# Substitutions in a minibinder against a DUF2750 domain-containing protein

The binder covered a largely hydrophobic surface of strands and loops, bordered by arginines, on a DUF2750 domain-containing protein from the Rhizobium/Agrobacterium group. The 90-residue design met this surface mainly through its helices 1 and 5. All structures and binding outcomes described here were computational predictions, and none was measured experimentally.

Target sequence: MKEESVSKIKQILPATENWYRVLGSKDAPQFERVIFWAIVNDGEGDVVVGVPRENIGVIGAVSEWLSDVAGYIEIEPSQVSWLAEHPEELEQYNLVWGEG

Starting binder sequence: SREHEALLRELLEQAAETVRQQVRSDGLLSENLSEEEFEEIVERLRSSIPEPPMDEPLRMLEPGWGAGNVIFYAASIIYELVPEAVEAKQ

The predicted pose of the binder on its target:
């Protein structure tokens, strides 16, 4: 009946400037700046997820924010383009890439 | 109802405070938008949300959404309006 059980957002917090959500694939990573942190109950407990500017204004299936995210890293904005072109340098960050 | 309106106002204020703090931490945005200009954005949303909202507040409080979801929704809208206000000033 309700197959889209939405994770409940309990709280949001402003984010520091230098956090990025990493998604995409190991060979083609995408970086999205986190602007809010959200405390979300996913049915098993509370987790903290980053909300990027790219998802501002999109509300509904919060579960999409929990999937396909390899992790969060704190880097200078000037490093984003370089890391996108040198994805092997991301191995130092303990990211967990989805298998598809 | 009056309780729903009071709740939405409280949640809107929480959302506004969160965005205000985020804007302040983002030096570029905070340098280009005064506190008064930010409050105008919030006021615009405040007047928009309670627009005969008794028929629509349930959308924001849908079964799967609690107060935090409403706060997130309001904060998202406010945050999207900040760049528009900055751009309008050139």
């Amino acid at each position: 009946m309700k197959e889209e059980s939405v994770s409940k957002i309990k709280q949001i917090l402003p984010a520091t400037e230098n956090w990025y959500r990493v998604l995409g694939s190991k060979d083609a990573p995408q970086f999205e700046r986190v602007i809010f942190w959200a405390i979300v109950n996913d049915g098993e407990g509370d987790v903290v997820v980053g909300v990027p500017r790219e998802n501002i204004g999109v509300i509904g299936a919060v579960s999409e924010w929990l999937s396909d995210v390899a992790g969060y890293i704190e880097i200078e904005p000037s490093q984003v383009s370089w890391l996108a072109e040198h994805p092997e340098e991301l191995e130092q960050y303990n990211l967990v890439w989805g298998e598809g | 109802s009056r309780e729903h309106e009071a709740l939405l106002r409280e949640l809107l204020e929480q959302a506004a405070e969160t965005v205000r703090q985020q804007v302040r931490s983002d030096g570029l945005l905070s340098e280009n938008l005064s506190e008064e200009e930010f409050e105008e954005i919030v006021e615009r949303l405040r007047s928009s949300i309670p627009e005969p909202p008794m028929d629509e507040p349930l959308r924001m409080l849908e079964p799967g959404w609690g107060a935090g979801n409403v706060i997130f929704y309001a904060a998202s809208i406010i945050y999207e309006l900040v760049p528009e206000a900055v751009e309008a000033k050139q």

## Helix 5 and its neighbours in helix 1

Trial 1 made N69Y in helix 5, where the binder's Asn69 had rested against target Ile9 and hydrogen-bonded to its backbone. The modelled interface deteriorated sharply. The variant could not be placed reliably, perhaps because a bulky ring did not fit so near the target's main chain.

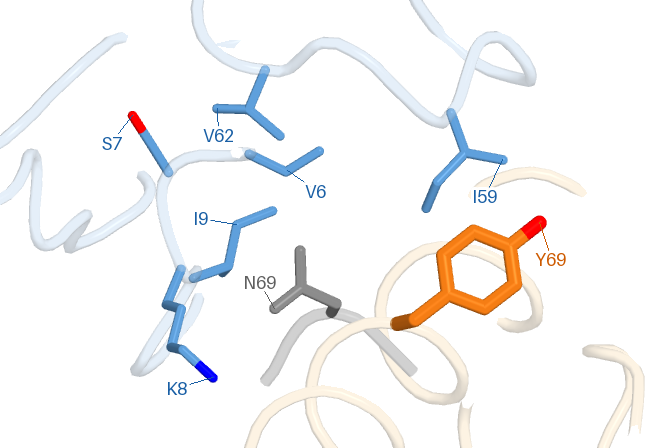
N69Y overlaid on the earlier pose near target Ser7, Lys8 and Ile9, with the old side chain gray, the new one orange and target residues blue. In every panel, a dashed line is a polar contact in that particular model; a bond that most other predictions lack is treated as absent in the text.

In trial 2, Y73M replaced a binder tyrosine that lay against target Ile59. A large deterioration followed, leaving the binding mode uncertain. Flexible methionine was probably a poor substitute for a broad, rigid ring.

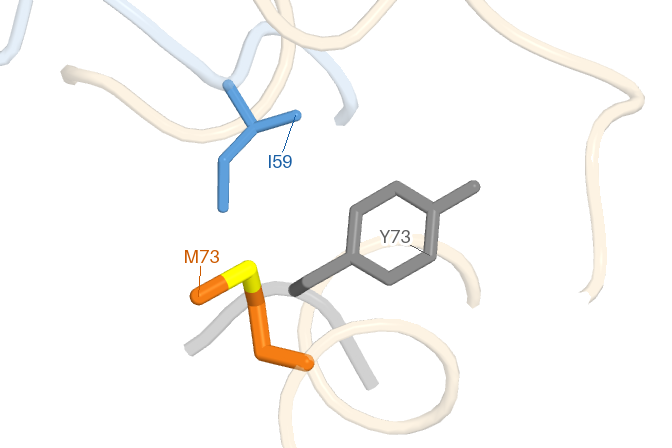
Y73M overlaid on the earlier pose beside target Ile59.

Trial 3 combined Q22V and N69D. The binder's Gln22, in helix 1, had touched target Pro14, Ile35 and Phe36, while its Asn69 had engaged target Ile9. The modelled interface improved greatly, and both substitutions were carried forward. Val22 kept the same partners, and Asp69 bonded to the Ile9 backbone through both its side chain and its main chain. Binder Gly64 gained a backbone hydrogen bond with target Lys8, and target Phe36 exchanged its contact with binder Tyr79 for one with Phe72. Valine plausibly suited the nonpolar patch, and aspartate accepts hydrogen bonds well, but their contributions could not be separated.

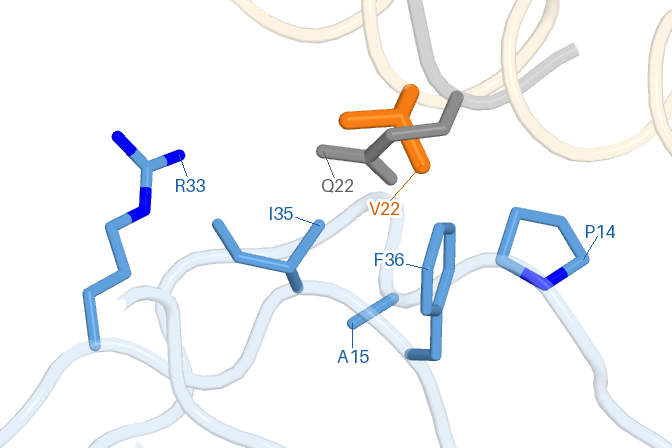
Q22V among target Pro14, Ile35 and Phe36.

Trial 4 introduced Y79Q in helix 5, where the tyrosine had covered target Ile35 and Ile56. Relative to the new best design so far, the modelled interface deteriorated severely. No dependable pose emerged; polar glutamine presumably offered the isoleucines too little hydrophobic surface.

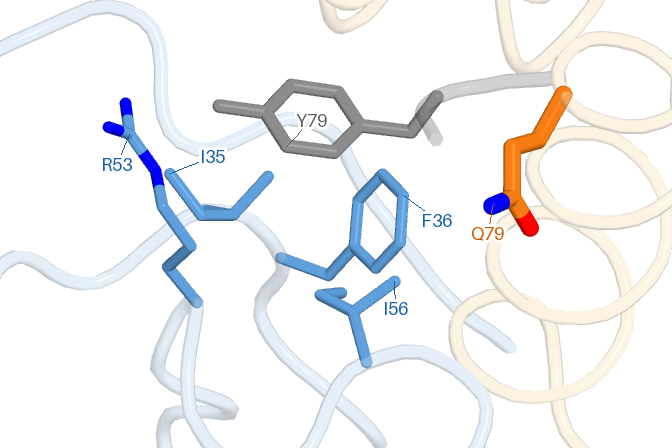
Y79Q overlaid on the earlier pose near target Ile35, Phe36, Arg53 and Ile56.

G68L and E80K were paired in trial 5. Binder Gly68 had only grazed target Ile9, Lys10 and Gln11, and binder Glu80 had leaned on target Ile56. The pair caused a steep deterioration, and the binder's position became uncertain. Crowding at position 68, charge reversal at position 80, or both could have been responsible.

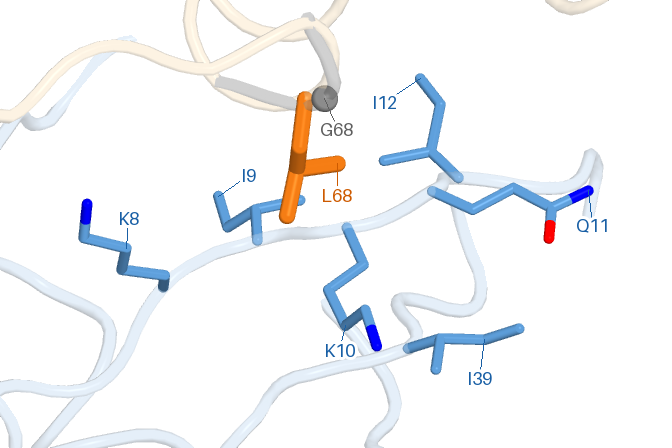
G68L overlaid on the earlier pose beside target Ile9, Lys10, Gln11 and Ile12.

Trial 6 made F72V, exchanging a helix 5 ring that sat among target Ile9, Ile12, Phe36, Val51 and Trp65. The modelled interface deteriorated greatly, with no trustworthy arrangement of the chains. Valine was probably too short to fill this hydrophobic site.

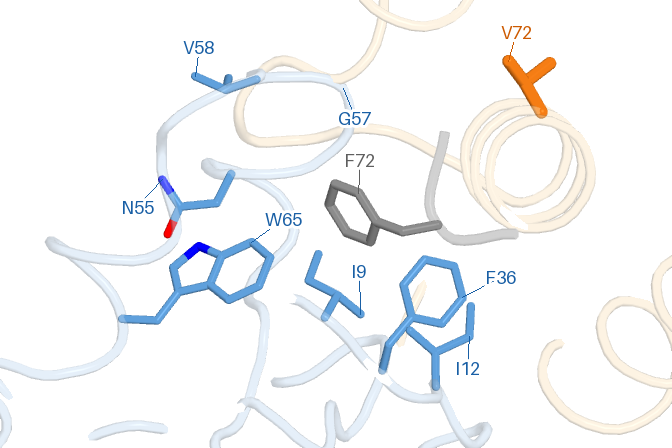
F72V overlaid on the earlier pose among target Ile9, Ile12, Phe36 and Trp65.

The adjacent binder residue, Ile71, had contacted target Ile12 and was changed by I71F in trial 7. Deterioration was again pronounced, and new contacts could not be assigned with confidence. The site may have lacked room for a ring.

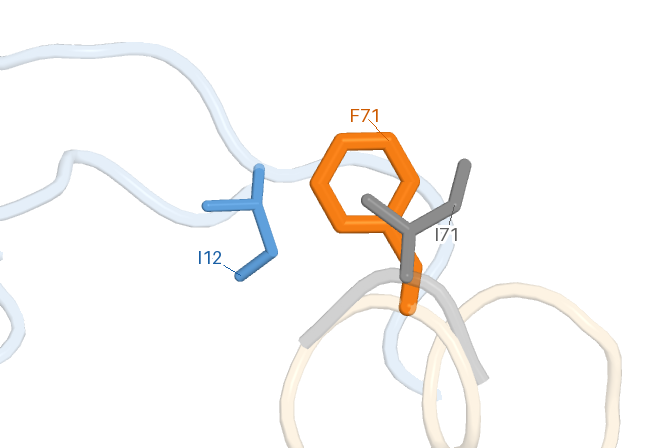
I71F beside target Ile12.

Trial 8 joined V22I with D69A. Binder Val22 had met target Pro14, Ile35 and Phe36, and binder Asp69 had bonded to the backbone of target Ile9. The modelled interface deteriorated heavily and gave no reliable pose. Alanine cannot form a side-chain hydrogen bond, and isoleucine may have crowded its site, although neither was tested alone.

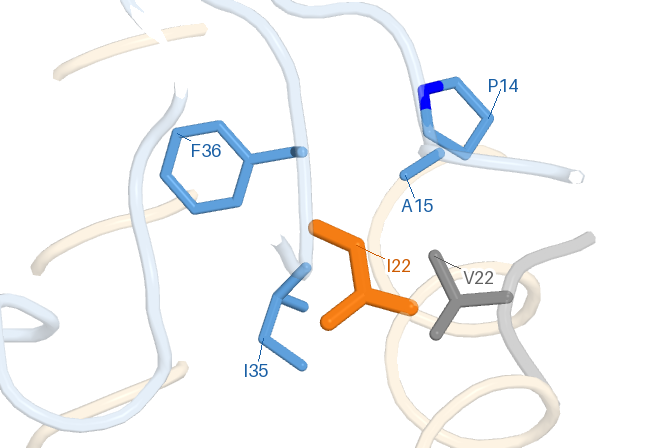
V22I near target Pro14, Ala15, Ile35 and Phe36.

## Helix 4 and the contacts along the target's N-terminal segment

Trial 9 placed P63E in binder helix 4, where the proline had no persistent contact with the target. The modelled interface improved, and the substitution was retained. Glu63 made no lasting contact either, but binder Met60 and Phe72 now reached target Ile59, and binder Asp69 settled against target Ile9. The hydrogen bond between binder Gly64 and target Lys8 disappeared. Removing proline may have let the nearby backbone adjust, which would make the benefit indirect.

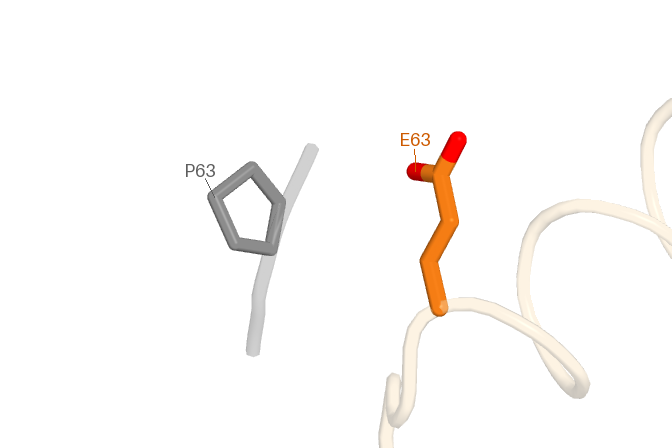
P63E, with the old binder overlaid on the new pose.

In trial 10, S25W altered a helix 1 serine that touched target Thr16, and G68Y altered the glycine that skimmed target Ile9 and Lys10. Together they made the modelled interface deteriorate sharply. Trp25 bonded to the Thr16 backbone and lay against target Thr16 and Glu17, while Tyr68 spread along target Ile9 through Ile12. However, binder Thr18 lost target Ile12 and Leu13, and the side chain of binder Asp69 lost its bond to the Ile9 backbone. One or both rings apparently added contacts at the expense of more valuable ones.

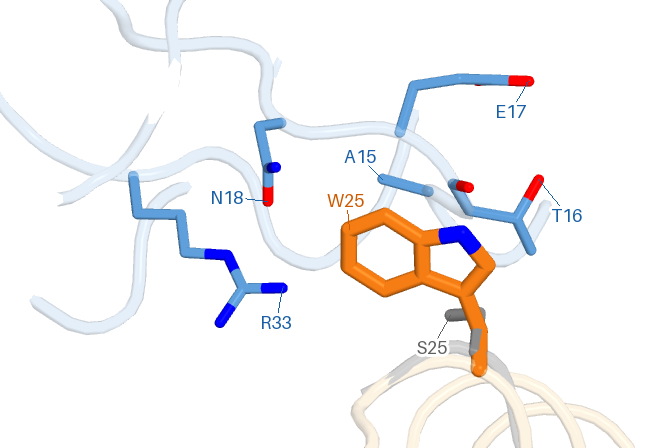
S25W near target Ala15, Thr16 and Glu17.

Trial 11 tested T18I in helix 1, where the threonine had touched target Ile12, Leu13, Pro14 and Phe36. The modelled interface was essentially unchanged, so threonine stayed. Ile18 kept all these partners except Leu13, and binder Ile71 parted from target Ile12. These losses may have offset the added hydrophobicity.

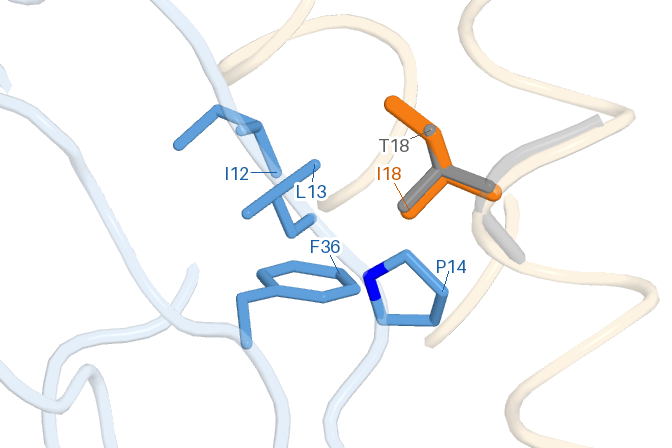
T18I among target Ile12, Leu13, Pro14 and Phe36.

## The rim near target Arg53 and Ile59

Trial 12 made P83V at a helix 5 proline that only brushed target Arg53. The modelled interface improved, making this variant the best design so far. Val83 was just as marginal a contact, but binder Tyr79 now rested on Arg53. Replacing proline may have eased the local helix geometry.

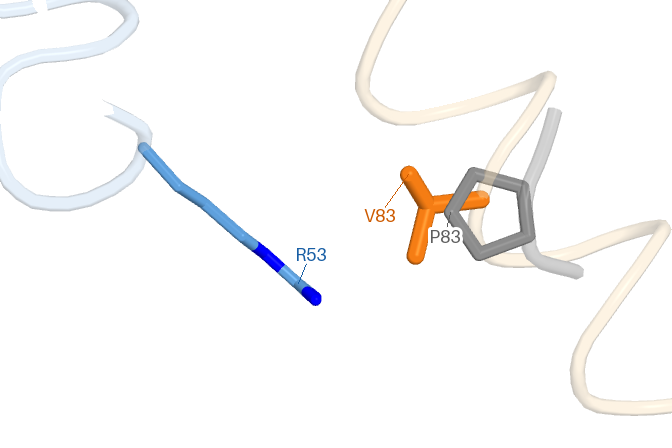
P83V beside target Arg53.

The binder's own Trp65, a loop residue lying against target Ile59, was changed by W65Y in trial 13. The modelled interface held about level, and tryptophan was kept. Tyr65 scarcely reached Ile59, suggesting that close packing from this position contributed little.

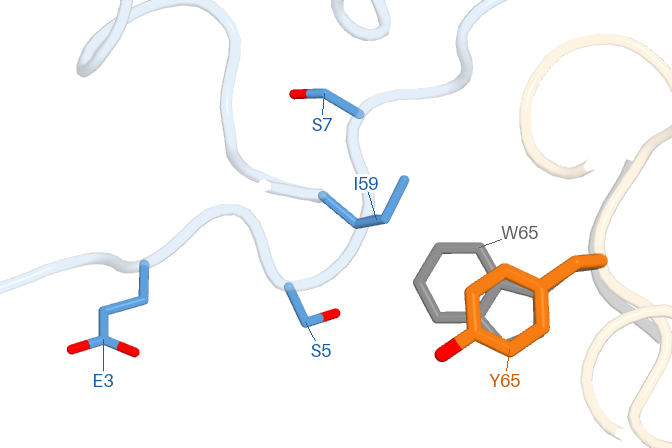
W65Y near target Glu3, Ser5, Ser7 and Ile59.

Trial 14 introduced E87I in helix 5, where the glutamate had formed a salt bridge with target Arg53. No appreciable change resulted, and the substitution was set aside. Ile87 had no stable target contact, so the bridge appeared dispensable, as exposed ion pairs often are.

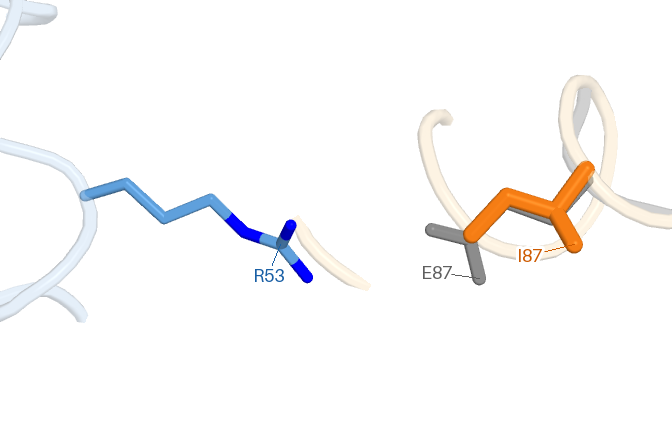
E87I near target Arg53.

## Helix 1

In trial 15, R24E reversed the charge of a binder residue with no sustained target contact. The modelled interface remained much as before, and arginine stayed. Glu24 also lacked a regular partner, which probably explained the indifference to charge.

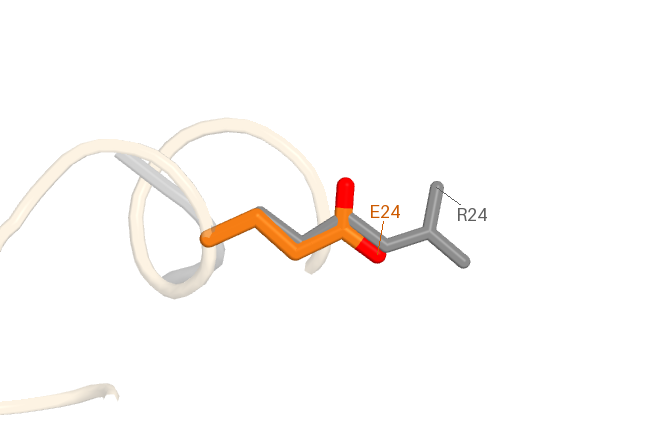
R24E on the binder, with no target residue close enough to be drawn.

Trial 16 applied T18I to the design that now carried Val83; binder Thr18 still touched target Ile12, Leu13, Pro14 and Phe36. The modelled interface neither improved nor deteriorated appreciably, and threonine was retained. As before, Ile18 missed Leu13 and binder Ile71 lost Ile12, consistent with a roughly even trade.

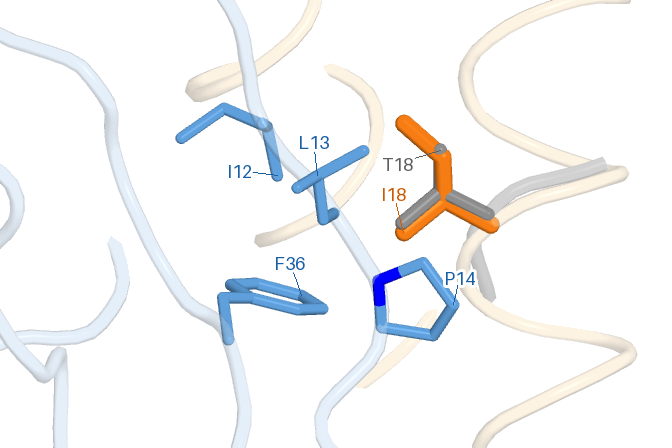
T18I beside target Ile12, Leu13, Pro14 and Phe36.

## The interface as a whole

The best design overall carried Q22V, P63E, N69D and P83V. Its interface was modelled with confidence and was greatly improved over that of the starting design.

Final binder sequence: SREHEALLRELLEQAAETVRQVVRSDGLLSENLSEEEFEEIVERLRSSIPEPPMDEPLRMLEEGWGAGDVIFYAASIIYELVVEAVEAKQ

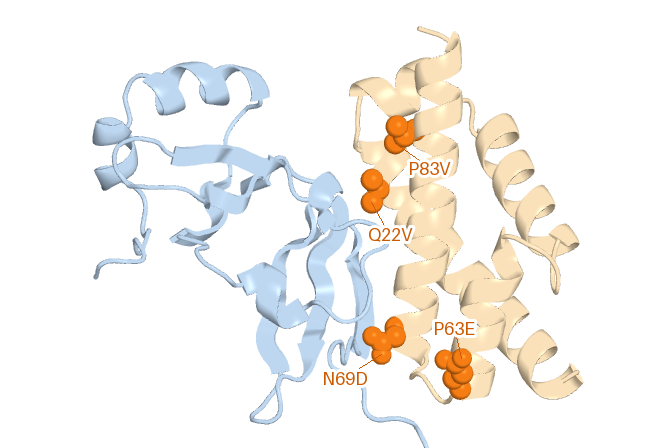
The final complex, with the target pale blue, the binder pale orange and side chains that differ from the start as orange spheres.

The predictions favored a binder that covered the target's hydrophobic surface with aromatic side chains from helix 5: Phe72 among target Ile9, Ile12, Phe36, Val51 and Trp65, Tyr73 against target Ile59, and Tyr79 against target Ile35, Arg53 and Ile56. Beside these, they preferred isoleucine to phenylalanine at binder position 71. They also favored, as a pair, a compact nonpolar valine at position 22 and a short hydrogen-bond acceptor, aspartate, at position 69 facing the backbone of target Ile9. Glutamate at binder position 63 and valine at 83 were preferred to proline, apparently for indirect reasons.

The predictions argued against replacing the three central rings with smaller or more flexible side chains, and against adding a ring at binder position 69 or 71. Glycine looked safest at position 68, although larger residues there were tried only alongside other substitutions. The same caveat applied to the poor results with Ile22, Trp25, Ala69 and Lys80 in the binder. Binder positions 18, 24, 65 and 87 tolerated the alternatives tried, with no predicted gain.